# Editing a minibinder against a DUF429 domain-containing protein

The target is a DUF429 domain-containing protein from Candidatus Aramenus sulfurataquae.

Target sequence: MAFIYCGIDLAVRRKTAVGVMEGREVSVNFVKDDEEIVELCKDSRVSAIDSPLSPSRGFRHVDREMLRRGLKVLPPSFMESLVVRALRLSKHLRLIETHPTSSEKLMGLDWRSFTTSKDEFDAVICSLTAFFYDMGKALKISADDGEIYLIDFKVGLSKRGGKYVLEEGAY

Starting minibinder: SSDEEEQRKLEELRKWLVRPLKKFIRELIKYIKEEKDPKELKELKKELKDTEEKLKINENPKVFEEAMRKEEEV

All structures and changes in binding described here are computed, not measured.

## The binder's first helix

Step 1 changes the binder's Leu13 to Lys and Pro20 to Ser. With the starting design as the baseline, the pair sharply lowers predicted affinity. Leu13 rests against the target's Phe59 and Leu67, and Pro20 against its Leu74, but the variant cannot be placed reliably. Both edits put polar groups against greasy surfaces, a plausible cause.

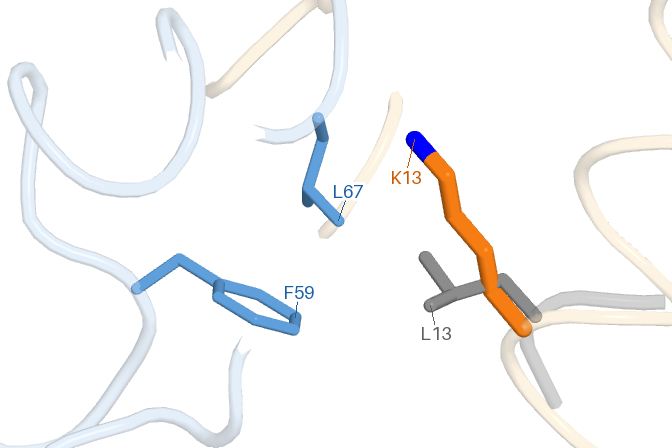
Leu13 to Lys near the target's Phe59 and Leu67, overlaid on the earlier design's pose, with the old side chain gray, the new one orange and target residues blue. Dashes in these pictures mark polar contacts in a single prediction; the text follows the consensus of the predictions, so the two can differ.

Step 2 changes Leu28 to Val and Tyr31 to Leu. In simulations of the complex, this variant is predicted to bind less favorably than the starting design. Position 28 has no lasting contact with the target in either form. Tyr31 lies against the target's Arg13, which Leu only grazes. An aromatic face may suit arginine better, though Val28 could also affect the binder's own packing.

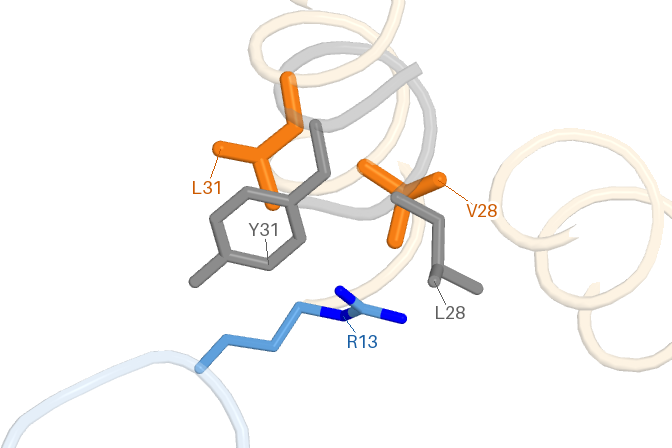
Tyr31 to Leu and Leu28 to Val, with the target's Arg13.

Step 3 changes Glu12 to Trp and Leu13 to Val. Once these edits are made, the modelled interaction is badly undermined. Trp12 gains contact with the target's Leu67 and Lys72, while the shorter Val13 keeps its Phe59 but no longer reaches its Leu67. Farther off, the binder's Glu47 loses a hydrogen bond to the target's Ser81, and the binder's Lys54 a salt bridge to the target's Glu80. The binder may be sitting differently.

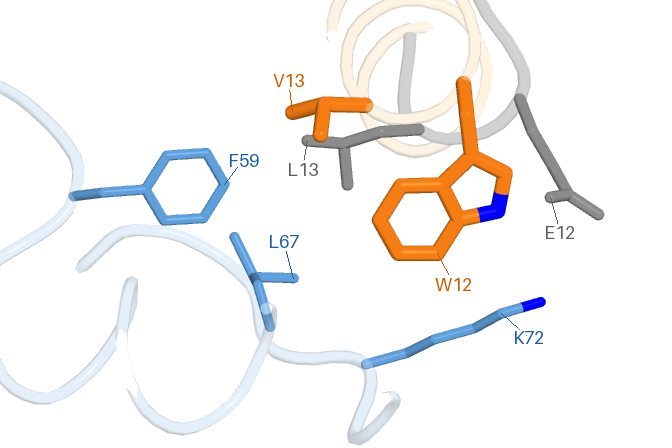
Leu13 to Val and Glu12 to Trp, with the target's Phe59, Leu67 and Lys72.

## The C-terminal loop and the hydrophobic patch

Step 4 changes Glu12 to Asp and Glu71 to Phe. On this prediction, binding would be much weaker. Asp12 only brushes the target's Lys72. Glu71, in the binder's terminal loop, touches the target's Gly58, hydrogen-bonds to the backbone of its Phe59 and forms a salt bridge with its Arg64. Phe71 leans on that arginine and bonds to it through the backbone, but cannot pair with its charge, a likely cost. The binder's Leu17 gains the target's Leu74, while the binder's Glu47 and Met68 lose their hydrogen bonds.

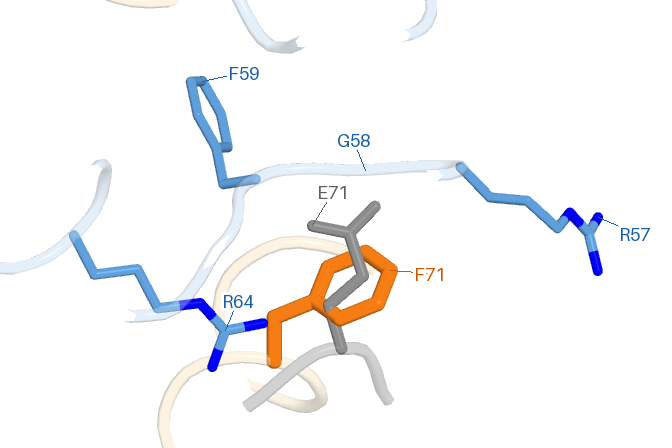
Glu71 to Phe, with the target's Arg57, Gly58, Phe59 and Arg64.

Step 5 changes Trp16 to Phe and Lys54 to His. The resulting complex is predicted to be tighter than the starting one. Phe16 covers the same target residues as Trp: Lys72, Val73 and Leu74. His54, in the second helix, keeps contact with the target's Ser77 and Phe78, including a hydrogen bond to the serine's backbone, but gives up the salt bridge to its Glu80. The binder's Leu17 now also reaches the target's Leu74, so the smaller ring may let the first helix settle closer. Both edits carry forward as the best design so far.

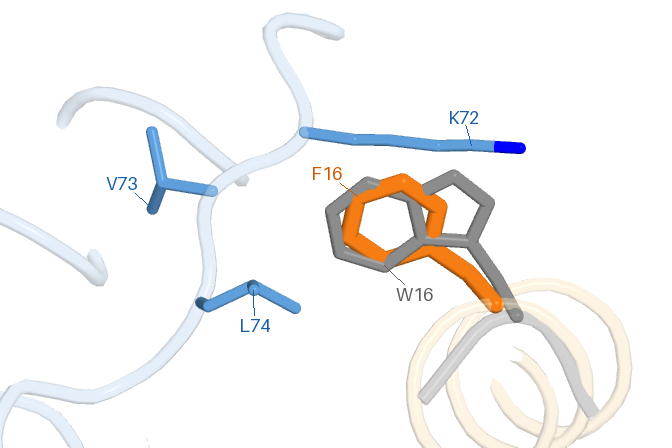
Trp16 to Phe, with the target's Lys72, Val73 and Leu74.

Step 6 changes Leu17 to Arg and Phe24 to Tyr. Against the best design so far, predicted affinity falls steeply. Leu17 sits among the target's Phe59, Leu74 and Phe78, whereas Phe24 only skims its Phe78. The variant has no dependable binding arrangement. Burying a charge in that nonpolar pocket is the likelier problem.

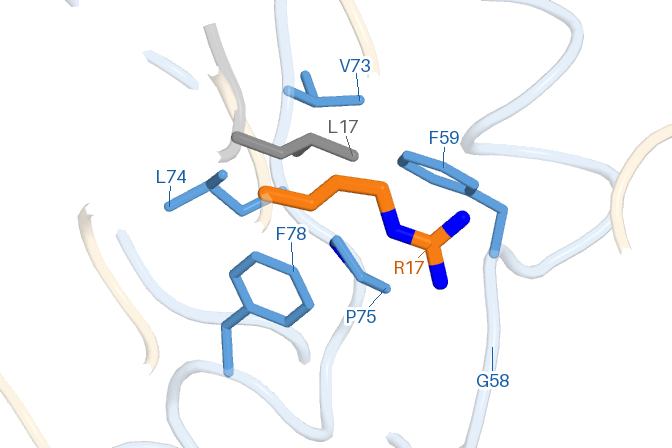
Leu17 to Arg, with the target's Gly58, Phe59, Val73, Leu74, Pro75 and Phe78.

## The target's arginines and the surface between them

Step 7 changes Glu47 to Asp and Met68 to Arg. In simulations, this variant's predicted binding is far less favorable than that of the best design so far. Glu47, in the second helix, pairs with the target's Arg13 and hydrogen-bonds to its Ser81. Met68, in the third, lies on the target's Phe59 and makes a backbone hydrogen bond to its Arg64. The variant's position is unresolved. Asp may fall short of its partners, and Arg68 would bring positive charge close to a target arginine.

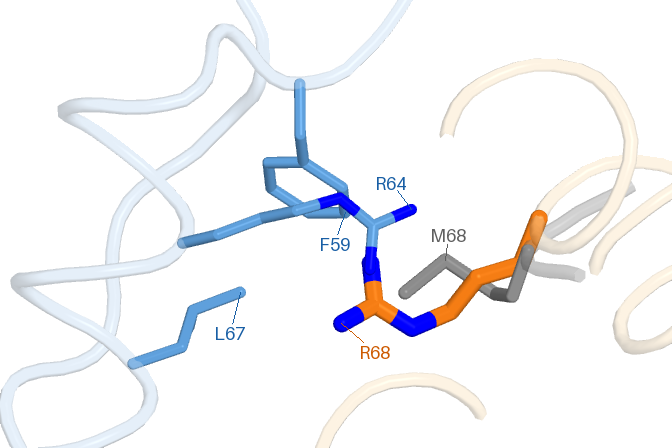
Met68 to Arg, overlaid on the earlier design's pose, with the target's Phe59, Arg64 and Leu67.

Step 8 changes Glu12 to Asp and Leu21 to Trp. With these in place, the computed interaction is severely undermined. Glu12 has only a glancing contact with the target's Lys72, while Leu21 fits against its Phe78. No convincing complex emerges. Trp may be too bulky here, although Asp12, a poorer helix former than Glu, also appears in step 4 and could contribute.

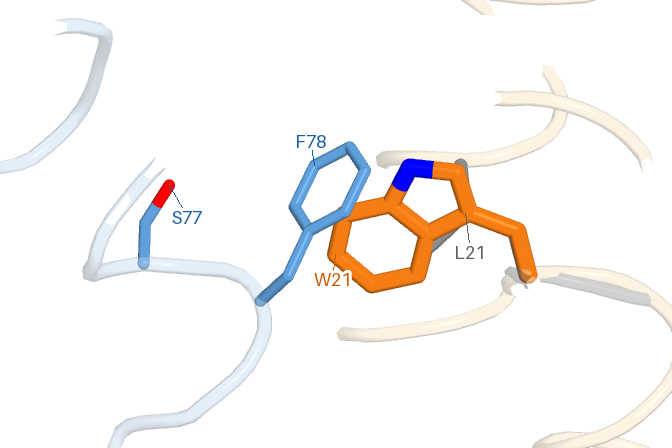
Leu21 to Trp, overlaid on the earlier design's pose, with the target's Ser77 and Phe78.

Step 9 changes Glu47 to Asp and Glu71 to Ile. The prediction is that binding would be much weaker, and the variant finds no trustworthy placement. The pair shortens the acid facing the target's Arg13 and removes one facing its Arg64. Each echoes an earlier loss, in steps 7 and 4 respectively, but neither is tested alone.

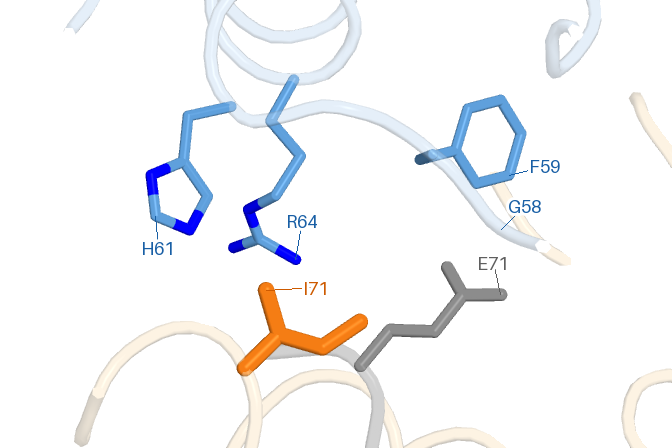
Glu71 to Ile, with the target's Gly58, Phe59, His61 and Arg64.

Step 10 changes Glu12 to Gln and Glu72 to Asp. The modelled complex is likely far looser than with the best design so far. The binder's Glu72 forms a salt bridge with the target's Arg64, and Glu12 is at the fringe of the interface. The variant cannot be positioned with confidence. Asp72 might lack the reach, but these contacts do not readily explain so large a loss from such mild edits.

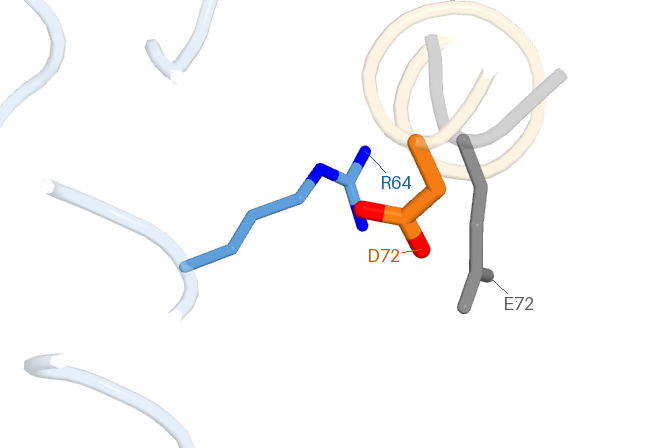
Glu72 to Asp, overlaid on the earlier design's pose, with the target's Arg64.

Step 11 changes Phe16 to Asn and Glu47 to Gln. Relative to the best design so far, this greatly lowers predicted affinity, leaving no reliable model of the complex. Small, polar Asn is unlikely to cover the target's Lys72, Val73 and Leu74 as a ring does. Gln keeps the length of Glu but lacks the charge to pair with the target's Arg13. Either could be responsible.

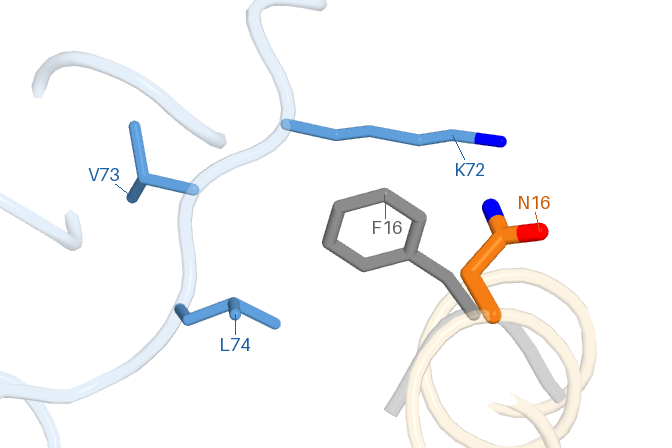
Phe16 to Asn, with the target's Lys72, Val73 and Leu74.

## Around the target's Leu74 and Phe78

Step 12 changes Pro20 to Ala and Phe24 to Met. In simulations, this variant is predicted to bind more favorably than the best design so far. Ala20 keeps the contact with the target's Leu74, and Met24 settles against its Phe78, which Phe only skimmed. The binder's Leu17 loses touch with the target's Leu74. Ala may regularize the helix by restoring the backbone hydrogen bond that proline cannot donate, and flexible Met may fit more easily. The pair carries forward, with credit undivided.

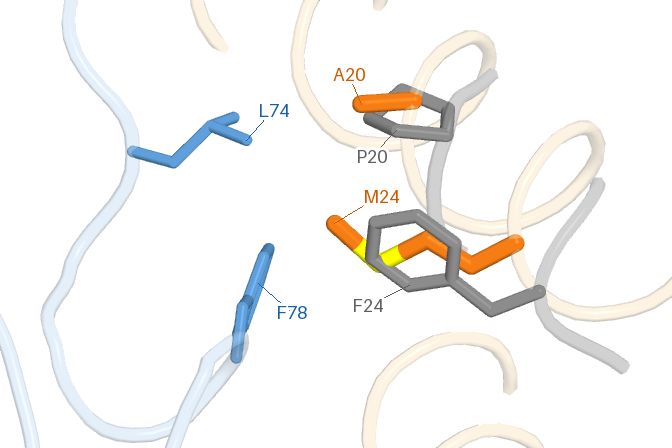
Phe24 to Met and Pro20 to Ala, with the target's Leu74 and Phe78.

Step 13 changes Gln7 to Lys and His54 back to Lys. With these edits, the predicted interaction is about as strong as in the best design so far. Position 7 stays clear of the target. Lys54 still touches the target's Phe78 but lacks the hydrogen bond to its Ser77, and the binder's Asp50 is no longer close to the target's like-charged Glu80. These changes may cancel or simply be minor. Neither edit is kept.

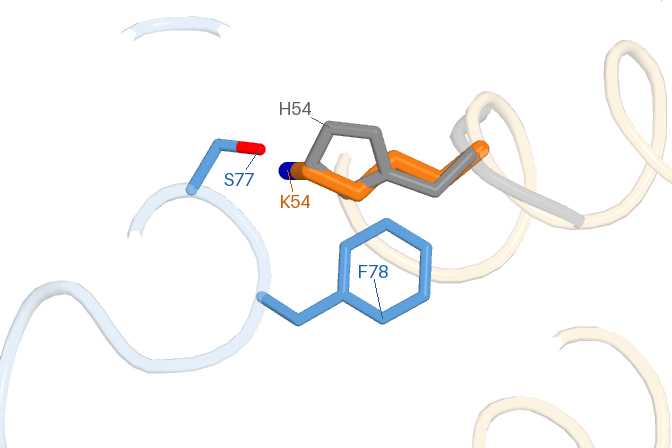
His54 to Lys, with the target's Ser77 and Phe78.

Step 14 changes Phe16 back to Trp and Leu44 to Phe. On this prediction, binding would be far weaker. Phe16 lies on the target's Lys72 and Leu74, and Leu44 against its Arg13, but the variant has no well-defined pose. Since the starting design accommodates Trp16, crowding by Phe44 is a reasonable suspect, though Trp may also fit less well after the intervening edits.

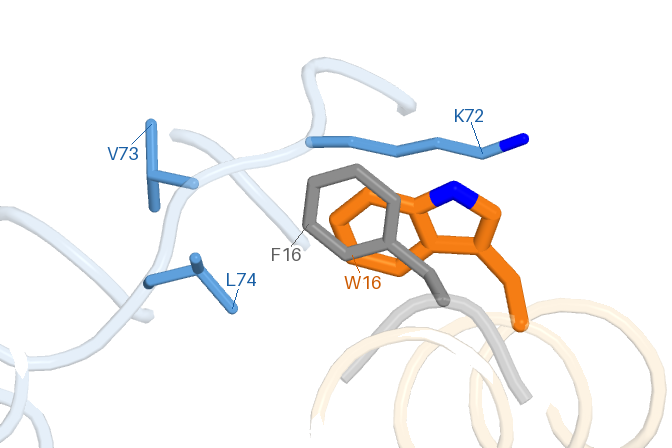
Phe16 to Trp, with the target's Lys72, Val73 and Leu74.

Step 15 changes Thr51 to Lys and Glu71 to Asp. The computed complex is likely tighter than with the best design so far. Thr51 makes no lasting contact, whereas the longer Lys lies along the target's Phe78 and hydrogen-bonds to its backbone. Asp71 keeps the salt bridge to the target's Arg64 while letting go of its Gly58 and Phe59.

Elsewhere, the binder's Glu40 gains a salt bridge to the target's Arg13, and the binder's Glu73 and Val74 meet the target's Arg57 and Phe59 respectively. The binder's His54 loses its hydrogen bond to the target's Ser77. The gain may come from Lys51, the apparently repositioned tail, or both. Both edits carry forward.

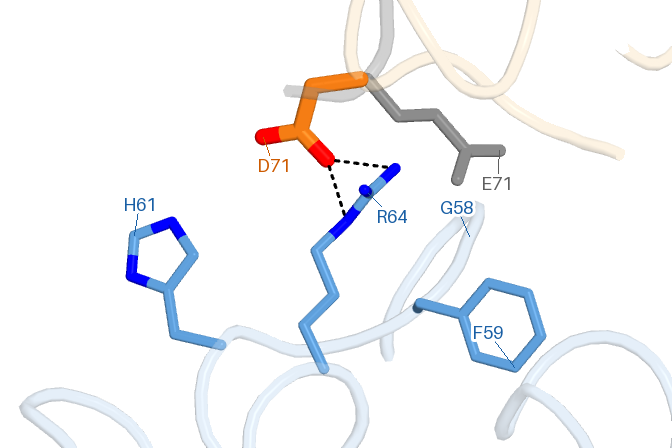
Glu71 to Asp, with the target's Gly58, Phe59, His61 and Arg64.

Step 16 changes Leu17 to Tyr and Met24 to Val. Against the best design so far, predicted affinity drops heavily, and the variant cannot be seated reliably. Leu17 spans the target's Phe59 and Phe78, and Met24 also touches the latter. Tyr may force bulk and a hydroxyl into a nonpolar space, while short, branched Val may lose reach and weaken the helix.

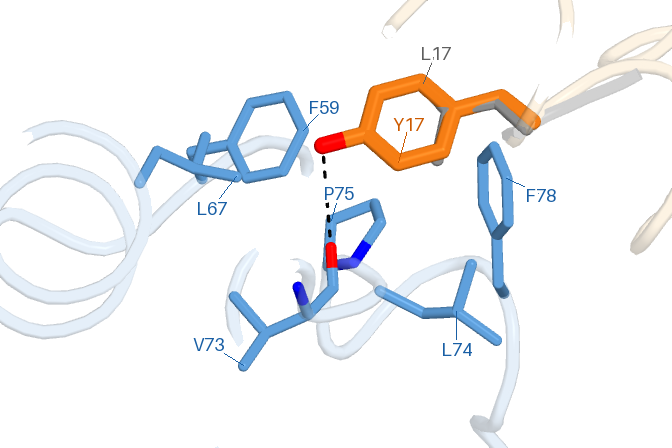
Leu17 to Tyr, with the target's Phe59, Leu67, Val73, Leu74, Pro75 and Phe78.

Step 17 changes Met24 back to Phe and Asp50 to Ala. In simulations, this variant is expected to bind about as favorably as the best design so far. Phe24 touches the target's Leu74 instead of its Phe78. Ala50 removes a negative charge near the target's Glu80 and makes no lasting contact. Position 24 seems to accept either large nonpolar residue, unless relief from repulsion masks a loss. Neither edit is kept.

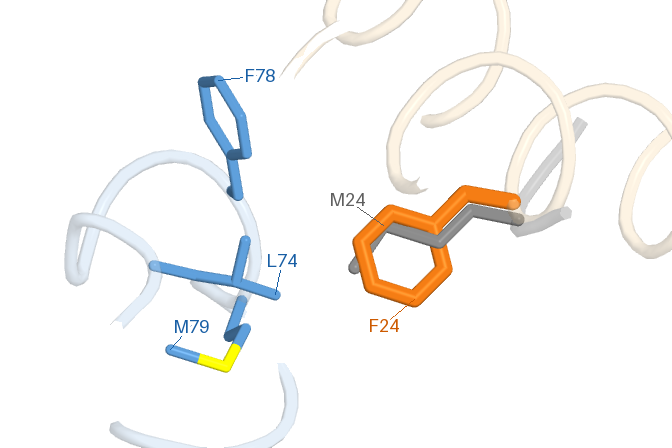
Met24 to Phe, with the target's Leu74, Phe78 and Met79.

## The interface as a whole

The overall best design comes from step 15. It carries Trp16 to Phe, Pro20 to Ala, Phe24 to Met, Thr51 to Lys, Lys54 to His and Glu71 to Asp. It is predicted to bind far better than the starting design, with a confidently modelled interface.

Final sequence: SSDEEEQRKLEELRKFLVRALKKMIRELIKYIKEEKDPKELKELKKELKDKEEHLKINENPKVFEEAMRKDEEV

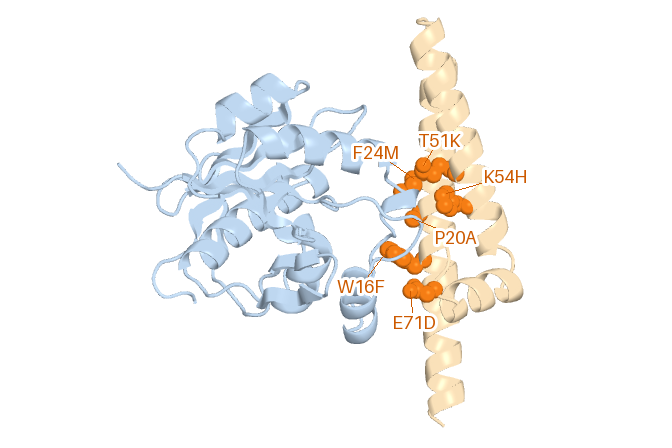
The whole final complex, with the target pale blue, the binder pale orange and side chains that differ from the start as orange spheres.

Every step changes two positions, so preferences at individual positions remain inferences. The predictions favor a close-fitting nonpolar stripe on the binder's first helix, covering the target's Phe59, Leu67, Leu74 and Phe78. That means Leu at 13, 17 and 21, an aromatic ring at 16, Ala at 20, and Met or Phe at 24. The binder's Met68 adds cover over the target's Phe59, while Lys51 and either His or Lys at 54 flank the target's Phe78.

Around this patch, the predictions favor acids facing the target's arginines. The binder's Glu40 and Glu47 pair with the target's Arg13, with the binder's Tyr31 and Leu44 alongside. An acid at binder position 71, where Asp is long enough, pairs with the target's Arg64.

The predictions disfavor variants that put polar or charged groups into the nonpolar stripe, enlarge the binder's Leu17, Leu21 or Leu44, shorten or neutralize its Glu47, or replace its acid at 71 with a hydrophobic side chain.